Side-chain replacements in a minibinder against a Methanospirillum DUF2150 family protein

The target was a DUF2150 family protein from Methanospirillum.

Target sequence: MTKKHDLSFLSTITDDQASRVLTHLLNENPELISKAASIAKTLLSDVDEEEICKDVCDALSELDVHDLWEQSGRTRYGYVEPCEHSYEMMEEKIEPFLDEMERYLDRKMVDDAHAYCRGIIRGICVYMSEEAGEFADWAVDNDDGLTYDVIERWKLKNKKPEIIADLEAWRNECLKI

Starting minibinder sequence: SREYPEYKYDYLIDMRDALRAGEPLSSIQIKIVRKVLAKLADDDEMTAEQRDAYRFMAEYIRRLQ

In silico complex, binder last:
């Protein structure tokens, strides 16, 4: 094998340009599609449950009780109940993580999705226990509701009973934190 | 600690007003009221309106037991 190809030009393109290059290459060489999928699975695999937990907790820690107060109570559009609004604010922070979990399920990477889901559940509970501060005064039992909803969203995509049982047991354990 | 005590009192006022209007509180609202009352128990700097809401809601919670 001679010098392996000069890739310096490719390192200068944007992620969007790289995606379009890949698509074009695979359209011209459809025999590479299976290999490209295998490489992608390798790069996306080995989800670290503890890292997801931290990332979820960090995202939730961006919530500010002052924003909750400004967006709830008596508003010009009517009454917005603060404890219900706190739940909506937490849902919005969690949603990107749930979207990514579902992408793992769509890719049939069930074990990685399972670790991801466990990380989300723990991250919610750790946030409520350790990081929520004054926001928690308005978010009583939001960990109960949100972690229940996480498992219900899993069930829409995957019905494997041993995984659902683990997620339920894990949720119960995390709610005790 | 930025203005947090003020909106806890506003919440008590809103819950008192809901009860006076005949609107029952949810179990979640009751849990929040209990926590808010506990956090405000030693606050010496209430306005008259805040003190009225605190006393009203404390009595409501007491009667639920």
């Amino acid at each position: 094998m001679t010098k392996k190809h000069d890739l310096s030009f490719l390192s200068t393109i944007t992620d969007d340009q790289a995606s379009r290059v890949l698509t074009h290459l695979l359209n011209e060489n459809p025999e590479l599609i299976s290999k490209a999928a295998s490489i992608a699975k390798t790069l996306l695999s080995d989800v670290d449950e503890e890292e997801i937990c931290k990332d979820v907790c960090d995202a939730l820690s961006e919530l500010d009780v002052h924003d909750l107060w400004e967006q709830s109570g008596r508003t010009r559009y009517g009454y917005v109940e603060p404890c219900e609004h706190s739940y909506e604010m937490m849902e919005e922070k969690i949603e990107p993580f749930l979207d990514e979990m579902e992408r793992y399920l769509d890719r049939k990477m069930v074990d990685d999705a399972h670790a991801y889901c466990r990380g989300i559940i723990r991250g919610i509970c750790v946030y409520m226990s350790e990081e929520a501060g004054e926001f928690a005064d308005w978010a009583v039992d939001n960990d109960d509701g949100l972690t229940y909803d996480v498992i219900e969203r899993w069930k829409l995509k995957n019905k494997k009973p041993e995984i659902i049982a683990d997620l339920e047991a894990w949720r119960n354990e995390c709610l005790k934190i | 600690s930025r203005e947090y005590p003020e909106y806890k009192y506003d919440y008590l006022i809103d819950m008192r007003d809901a009860l006076r209007a005949g609107e029952p509180l949810s179990s979640i609202q009751i849990k929040i009221v209990r926590k808010v009352l506990a956090k405000l128990a030693d606050d010496d700097e209430m306005t008259a309106e805040q003190r009225d809401a605190y006393r009203f809601m404390a009595e409501y919670i007491r009667r639920l037991q």

All structures and binding effects described here were computed, and experiments would be needed to confirm them.

Design 1. D17A removed an acidic side chain from the binder's first helix. The starting design had no reliable placement on the target, so D17 had no identifiable partners. The replacement was predicted to diminish binding. The variant's placement was just as uncertain, leaving no contacts to explain the result, and the starting design remained the current lead.

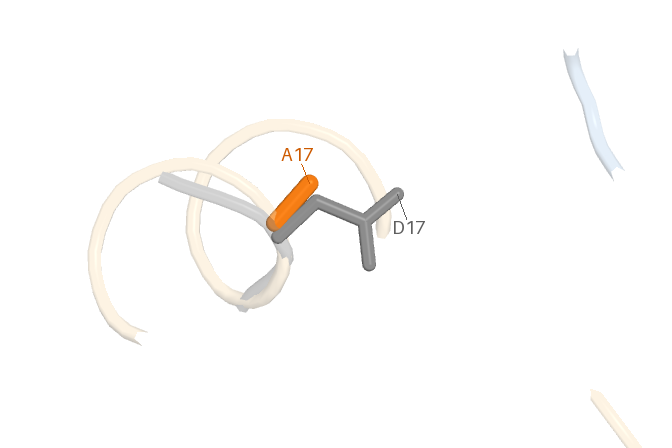
D17A, with the old binder superimposed on the new pose and no target residue near enough to draw; close-ups show the old side chain in gray, the new one in orange and target residues in blue. Only one of the repeated predictions is pictured each time, with dashes for its possible hydrogen bonds; the discussion ignores those that don't recur across predictions.

Design 2. D14Q exchanged another aspartate in the first helix, also without known partners, for a longer, uncharged amide. This was predicted to be deleterious and was dropped. The binder still found no definite position, so the cause was unclear.

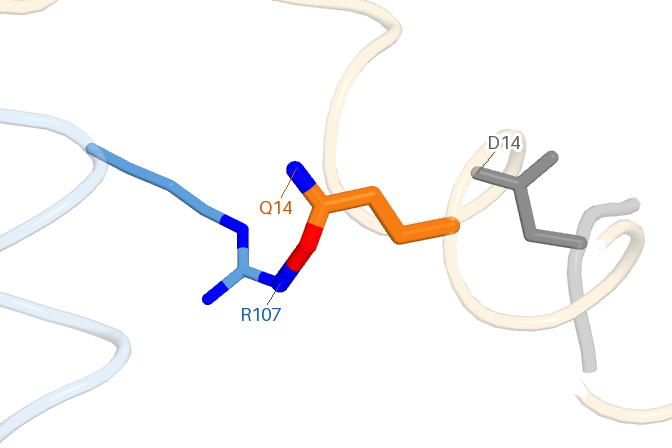
D14Q and target R107, with the old binder overlaid on the new pose.

Design 3. A41V put a branched hydrophobic side chain in the second helix, in place of an alanine whose contacts were likewise unknown. The replacement was predicted to boost binding greatly, and this design became the current lead. The binder now had a defined pose, although V41 itself made no consistent contact with the target. Valine may have helped the binder's own helices sit in a suitable arrangement, but the contacts did not reveal a mechanism.

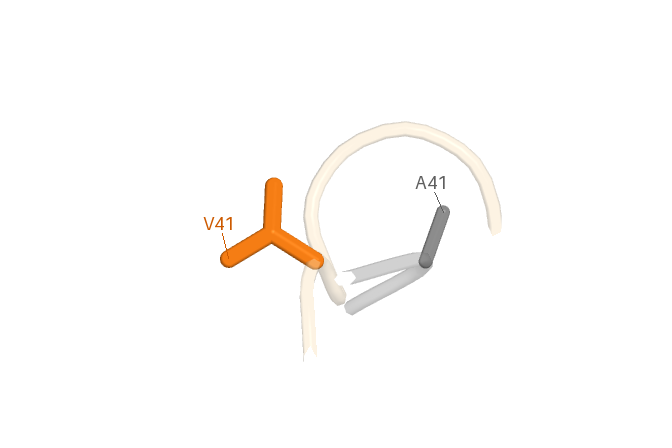
A41V, with the old binder overlaid on the new pose and no target residue within drawing range.

Design 4. Y7I replaced a first-helix tyrosine that lay against target W69 and W138 and hydrogen-bonded to target S72. The change was predicted to be severely damaging and was discarded. With isoleucine, the binder lost its defined pose. A short, branched side chain probably could not reproduce the broad face that an aromatic ring offered the tryptophans.

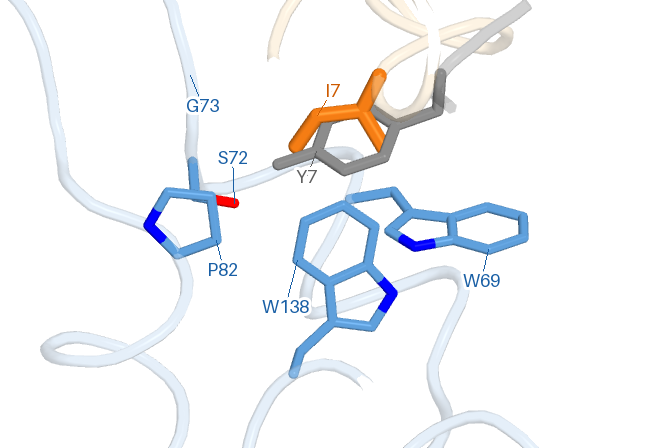
Y7I among target W69, S72, G73, P82 and W138.

Design 5. Q29Y altered the second helix, where the glutamine rested against target E81 and formed a hydrogen bond with it. A large loss of binding was predicted, so Q29 stayed. The variant could no longer be placed reliably. Tyrosine can also donate a hydrogen bond, but its bulky, rigid ring may not have fitted where the flexible amide had reached the carboxylate.

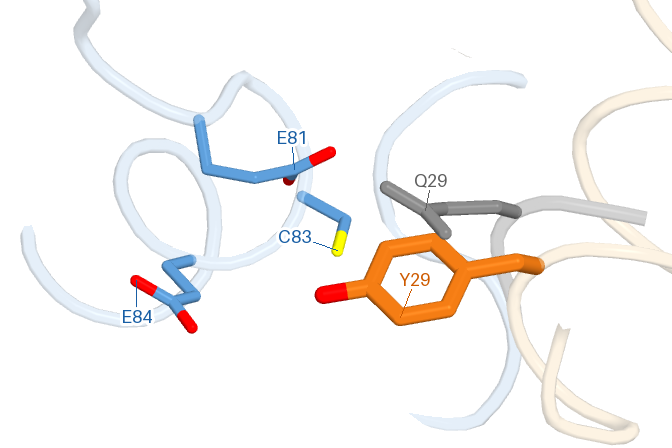
Q29Y near target E81, C83 and E84.

Design 6. R2Y changed a residue in the binder's N-terminal loop that touched target E70 and formed a salt bridge with it. The replacement was predicted to be neutral and was not retained. Y2 had no lasting partner. Elsewhere, binder Y4 picked up target H66 and binder D14 hydrogen-bonded to target Y79, while binder Y7 lost its interactions with S72 and W138. Either the terminal salt bridge was worth little or these shifts balanced out.

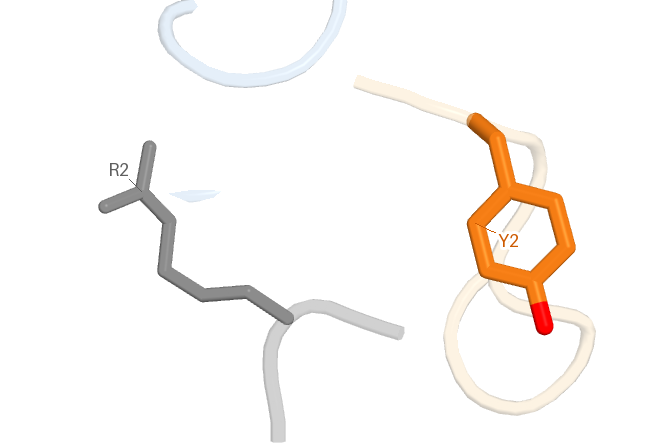
R2Y, with the old binder superimposed on the new pose and no target residue close enough to show.

Design 7. Y7F removed only the hydroxyl from the tyrosine that touched target W69 and W138 and hydrogen-bonded to S72. This was predicted to be advantageous, and the design took over as the current lead. F7 kept both tryptophan contacts and also nestled against target S72 and P82, while binder D14 gained a hydrogen bond to target Y79. Taken with the isoleucine result, this suggested that the ring was the valuable part, and that it could settle more snugly without the hydroxyl.

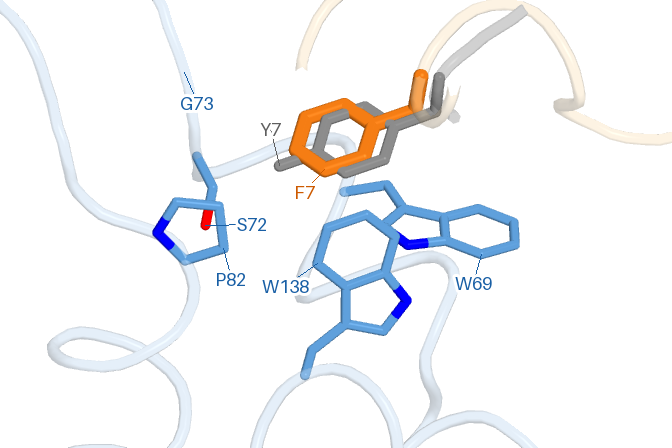
Y7F with target W69, S72, G73, P82 and W138 around it.

Design 8. Y11A cut back the tyrosine one helical turn along from binder F7, whose ring lay against target P82 and W138. Binding was predicted to diminish sharply, and the current lead was unchanged. The alanine variant had no dependable pose. A methyl group presumably left uncovered much of the nonpolar surface that the ring had buried.

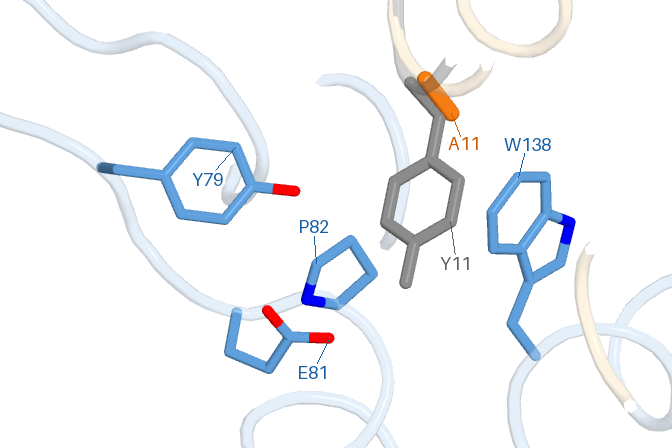
Y11A beside target Y79, E81, P82 and W138.

Design 9. M15K introduced a positive charge in the first helix, where methionine only grazed target Y79 and E81. The replacement was predicted to be beneficial and was carried forward with A41V and Y7F. K15 formed a salt bridge with E81. Binder Y4 and K8 gained contact with target W138, and binder F7 with target G73. Meanwhile, K8 lost a salt bridge to target E134, and binder D14 lost its salt bridge to target R74 and its hydrogen bond to Y79. Pairing a lysine with the nearby carboxylate was the likeliest source of the gain, though the closer fit around W138 may have contributed.

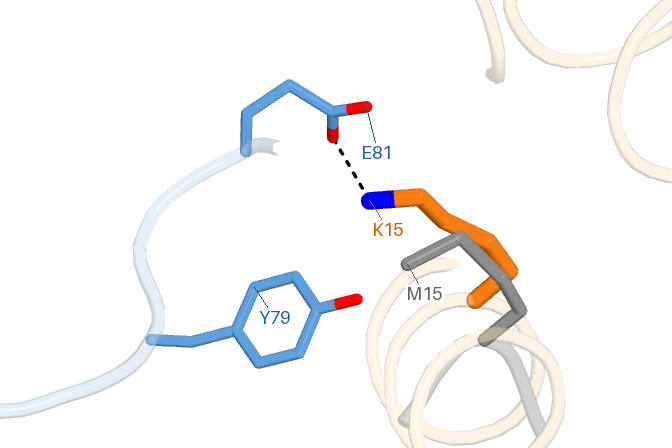
M15K next to target Y79 and E81.

Design 10. Y11F took the hydroxyl off binder Y11, which in the current lead hydrogen-bonded to target E81 as well as touching P82 and W138. The change was predicted to be tolerated, with no clear gain, so tyrosine stayed. F11 preserved the ring contacts but lacked the hydrogen bond, and binder Y4 slipped off W138. Given the alanine result, this position appeared to depend on its ring far more than on its hydroxyl.

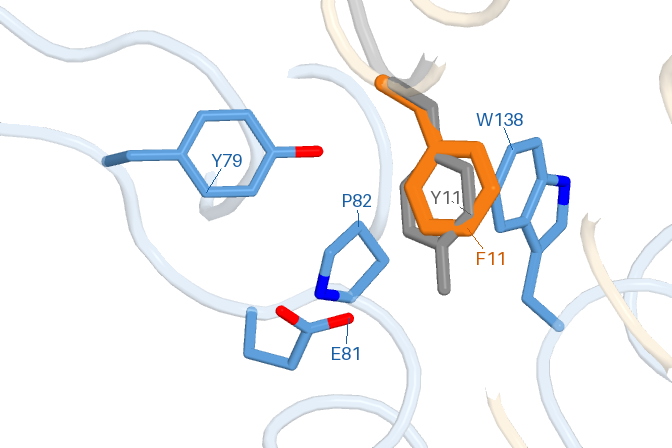
Y11F alongside target Y79, E81, P82 and W138.

Design 11. I32M put a longer, unbranched side chain in the second helix, where isoleucine sat against target C83, W138 and V140. Its predicted effect was neutral, and it was not adopted. M32 kept those partners and reached target D137. Binder I28 gained contact with V140, and binder K35 hydrogen-bonded to the D137 backbone. In the first helix, however, Y4 and K8 lost W138, and Y11 lost its hydrogen bond to E81. The patch seemed to accept either hydrophobic shape, perhaps with gains on one helix offsetting losses on the other.

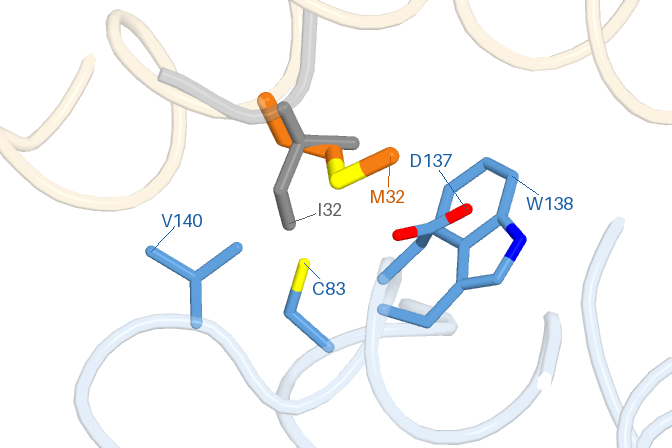
I32M amid target C83, D137, W138 and V140.

Design 12. F7L substituted an aliphatic side chain for the binder ring that contacted target W69, S72, G73, P82 and W138. This was predicted to be highly deleterious, and F7 was kept. Leucine still reached the tryptophans and P82 but missed S72 and G73, and binder I28 came away from target D141. Since isoleucine had also fared poorly, hydrophobicity alone seemed insufficient here. The site probably needed the length and flat face of an aromatic ring.

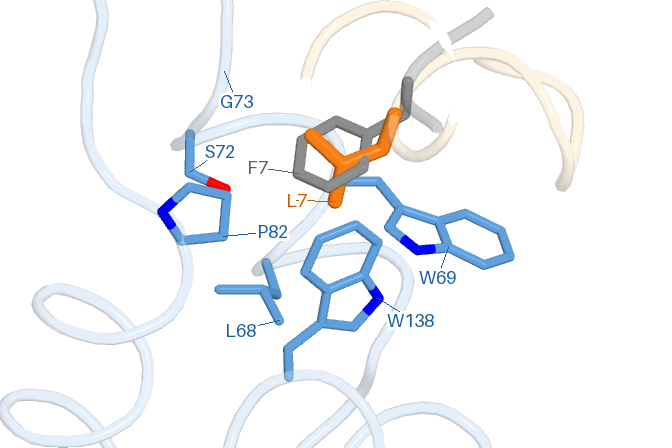
F7L surrounded by target L68, W69, S72, G73, P82 and W138.

Design 13. D10N neutralized a first-helix aspartate that lay against target R74 and formed a salt bridge with it. Binding was predicted to be essentially unchanged, and the current lead stood. N10 made no persistent contact, but binder D14 took over the salt bridge with R74 and no longer sat near the like charge of target E81. Binder K15 gained a hydrogen bond to target Y79, while Y4 lost W138 and F7 lost G73. The neighboring aspartate may have compensated, so this result did not show that R74 could go unpaired.

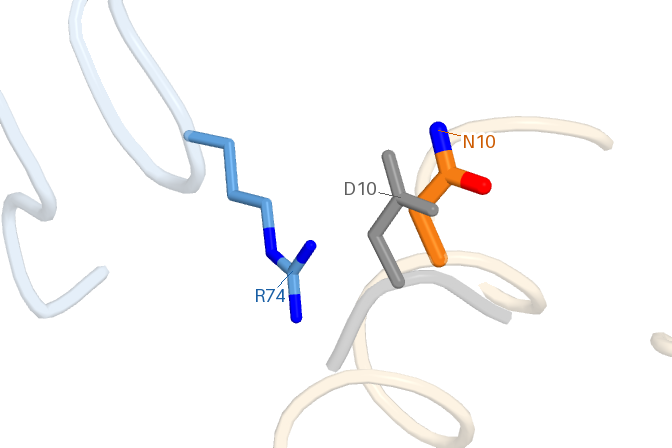
D10N and target R74.

Design 14. Y4H placed a smaller, more polar ring near the start of the first helix, where tyrosine touched target W69 and W138 and hydrogen-bonded to the latter. The replacement was predicted to be tolerated without improving binding, and it was left out. H4 retained only W69. The link from this position to W138 thus appeared dispensable, consistent with its disappearance in several other neutral designs.

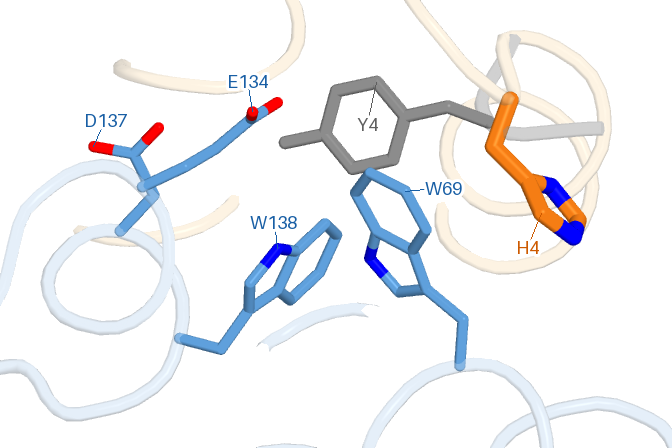
Y4H near target W69, E134, D137 and W138.

Design 15. I28S swapped a second-helix isoleucine, in contact with target C83 and D141, for a small polar residue. The prediction was neutral, so isoleucine remained. S28 hydrogen-bonded to D141, and binder K35 formed a salt bridge with target D137. These polar interactions may have made up for the lost nonpolar contact in a part of the site that was already acidic.

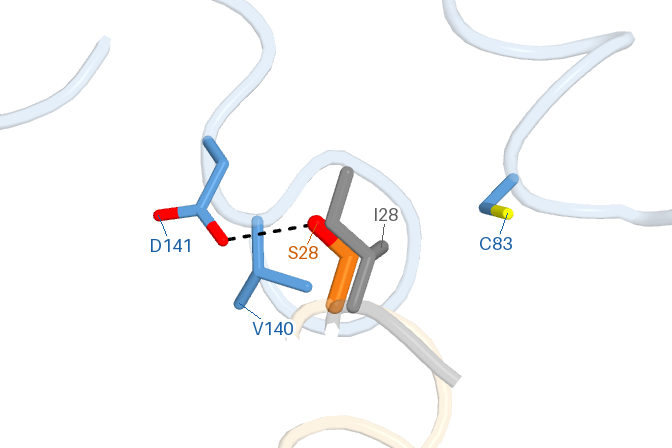
I28S beside target C83, V140 and D141.

Design 16. S1F added a large aromatic group at the binder's N-terminus, where serine had no regular contact with the target. It was predicted to be damaging and was set aside. F1 found no stable partner either, so the contacts did not account for the decline. An exposed hydrophobic ring on a mobile end was one possible liability.

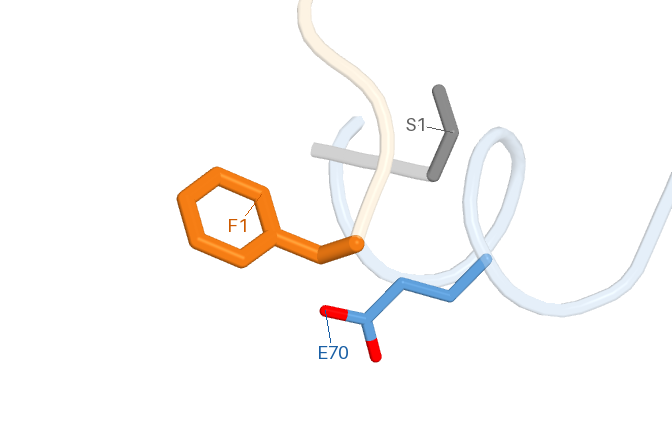
S1F with target E70.

Design 17. K8A shortened a first-helix lysine that leaned on target W138 and had been without its E134 salt bridge since M15K. The replacement was predicted to boost binding, making this design the current lead. A8 still touched W138. Binder D10 lost its close packing with target R74 but kept the salt bridge, and binder D14 was no longer close to the like-charged E81. Alanine may have supplied the useful contact without the cost of confining a long, charged side chain, and it also tends to stabilize helices.

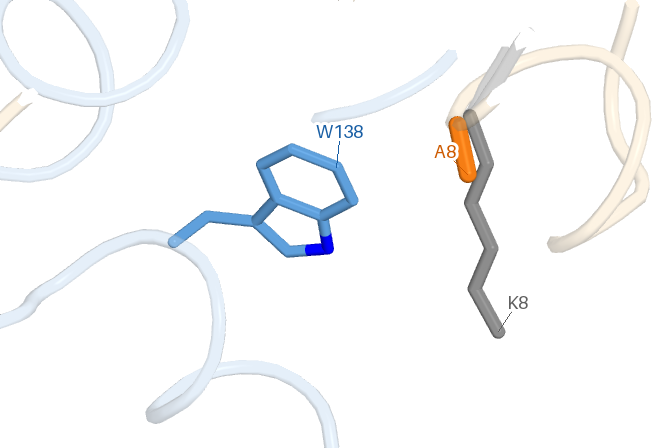
K8A next to target W138.

The best design overall combined A41V, Y7F, M15K and K8A. It was predicted to bind far better than the starting design, and its interface was modelled with confidence.

Final minibinder sequence: SREYPEFAYDYLIDKRDALRAGEPLSSIQIKIVRKVLAKLVDDDEMTAEQRDAYRFMAEYIRRLQ

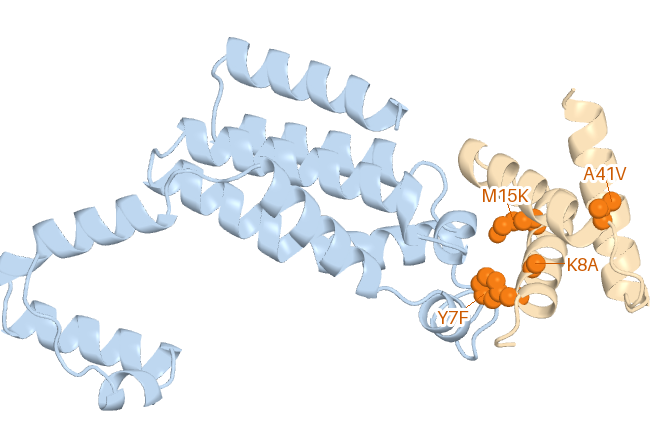
The whole final complex, with the target in pale blue, the binder in pale orange and the side chains that differ from the start as orange spheres.

For this target, the predictions favored a binder that covered the nonpolar surface around W69, P82 and W138 with aromatic rings at positions 7 and 11. Phenylalanine did best at binder position 7, while either tyrosine or phenylalanine served at 11. Alanine was preferred to lysine at 8, and the second helix added hydrophobic contact through isoleucine or methionine at 32, with V36 also touching W138. Valine at 41 was strongly favored despite lying outside the interface.

Around that center, the predictions favored polar partners for target E81, namely lysine at binder position 15 and glutamine at 29. Binder D10 paired with target R74, K31 with D141 and K39 with D137, though those lysines were never varied. Positions 2, 4, 10 and 28 each tolerated the one alternative tried. The main choices to avoid were isoleucine or leucine at 7, alanine at 11 and tyrosine at 29, with a smaller predicted penalty for phenylalanine at the N-terminus.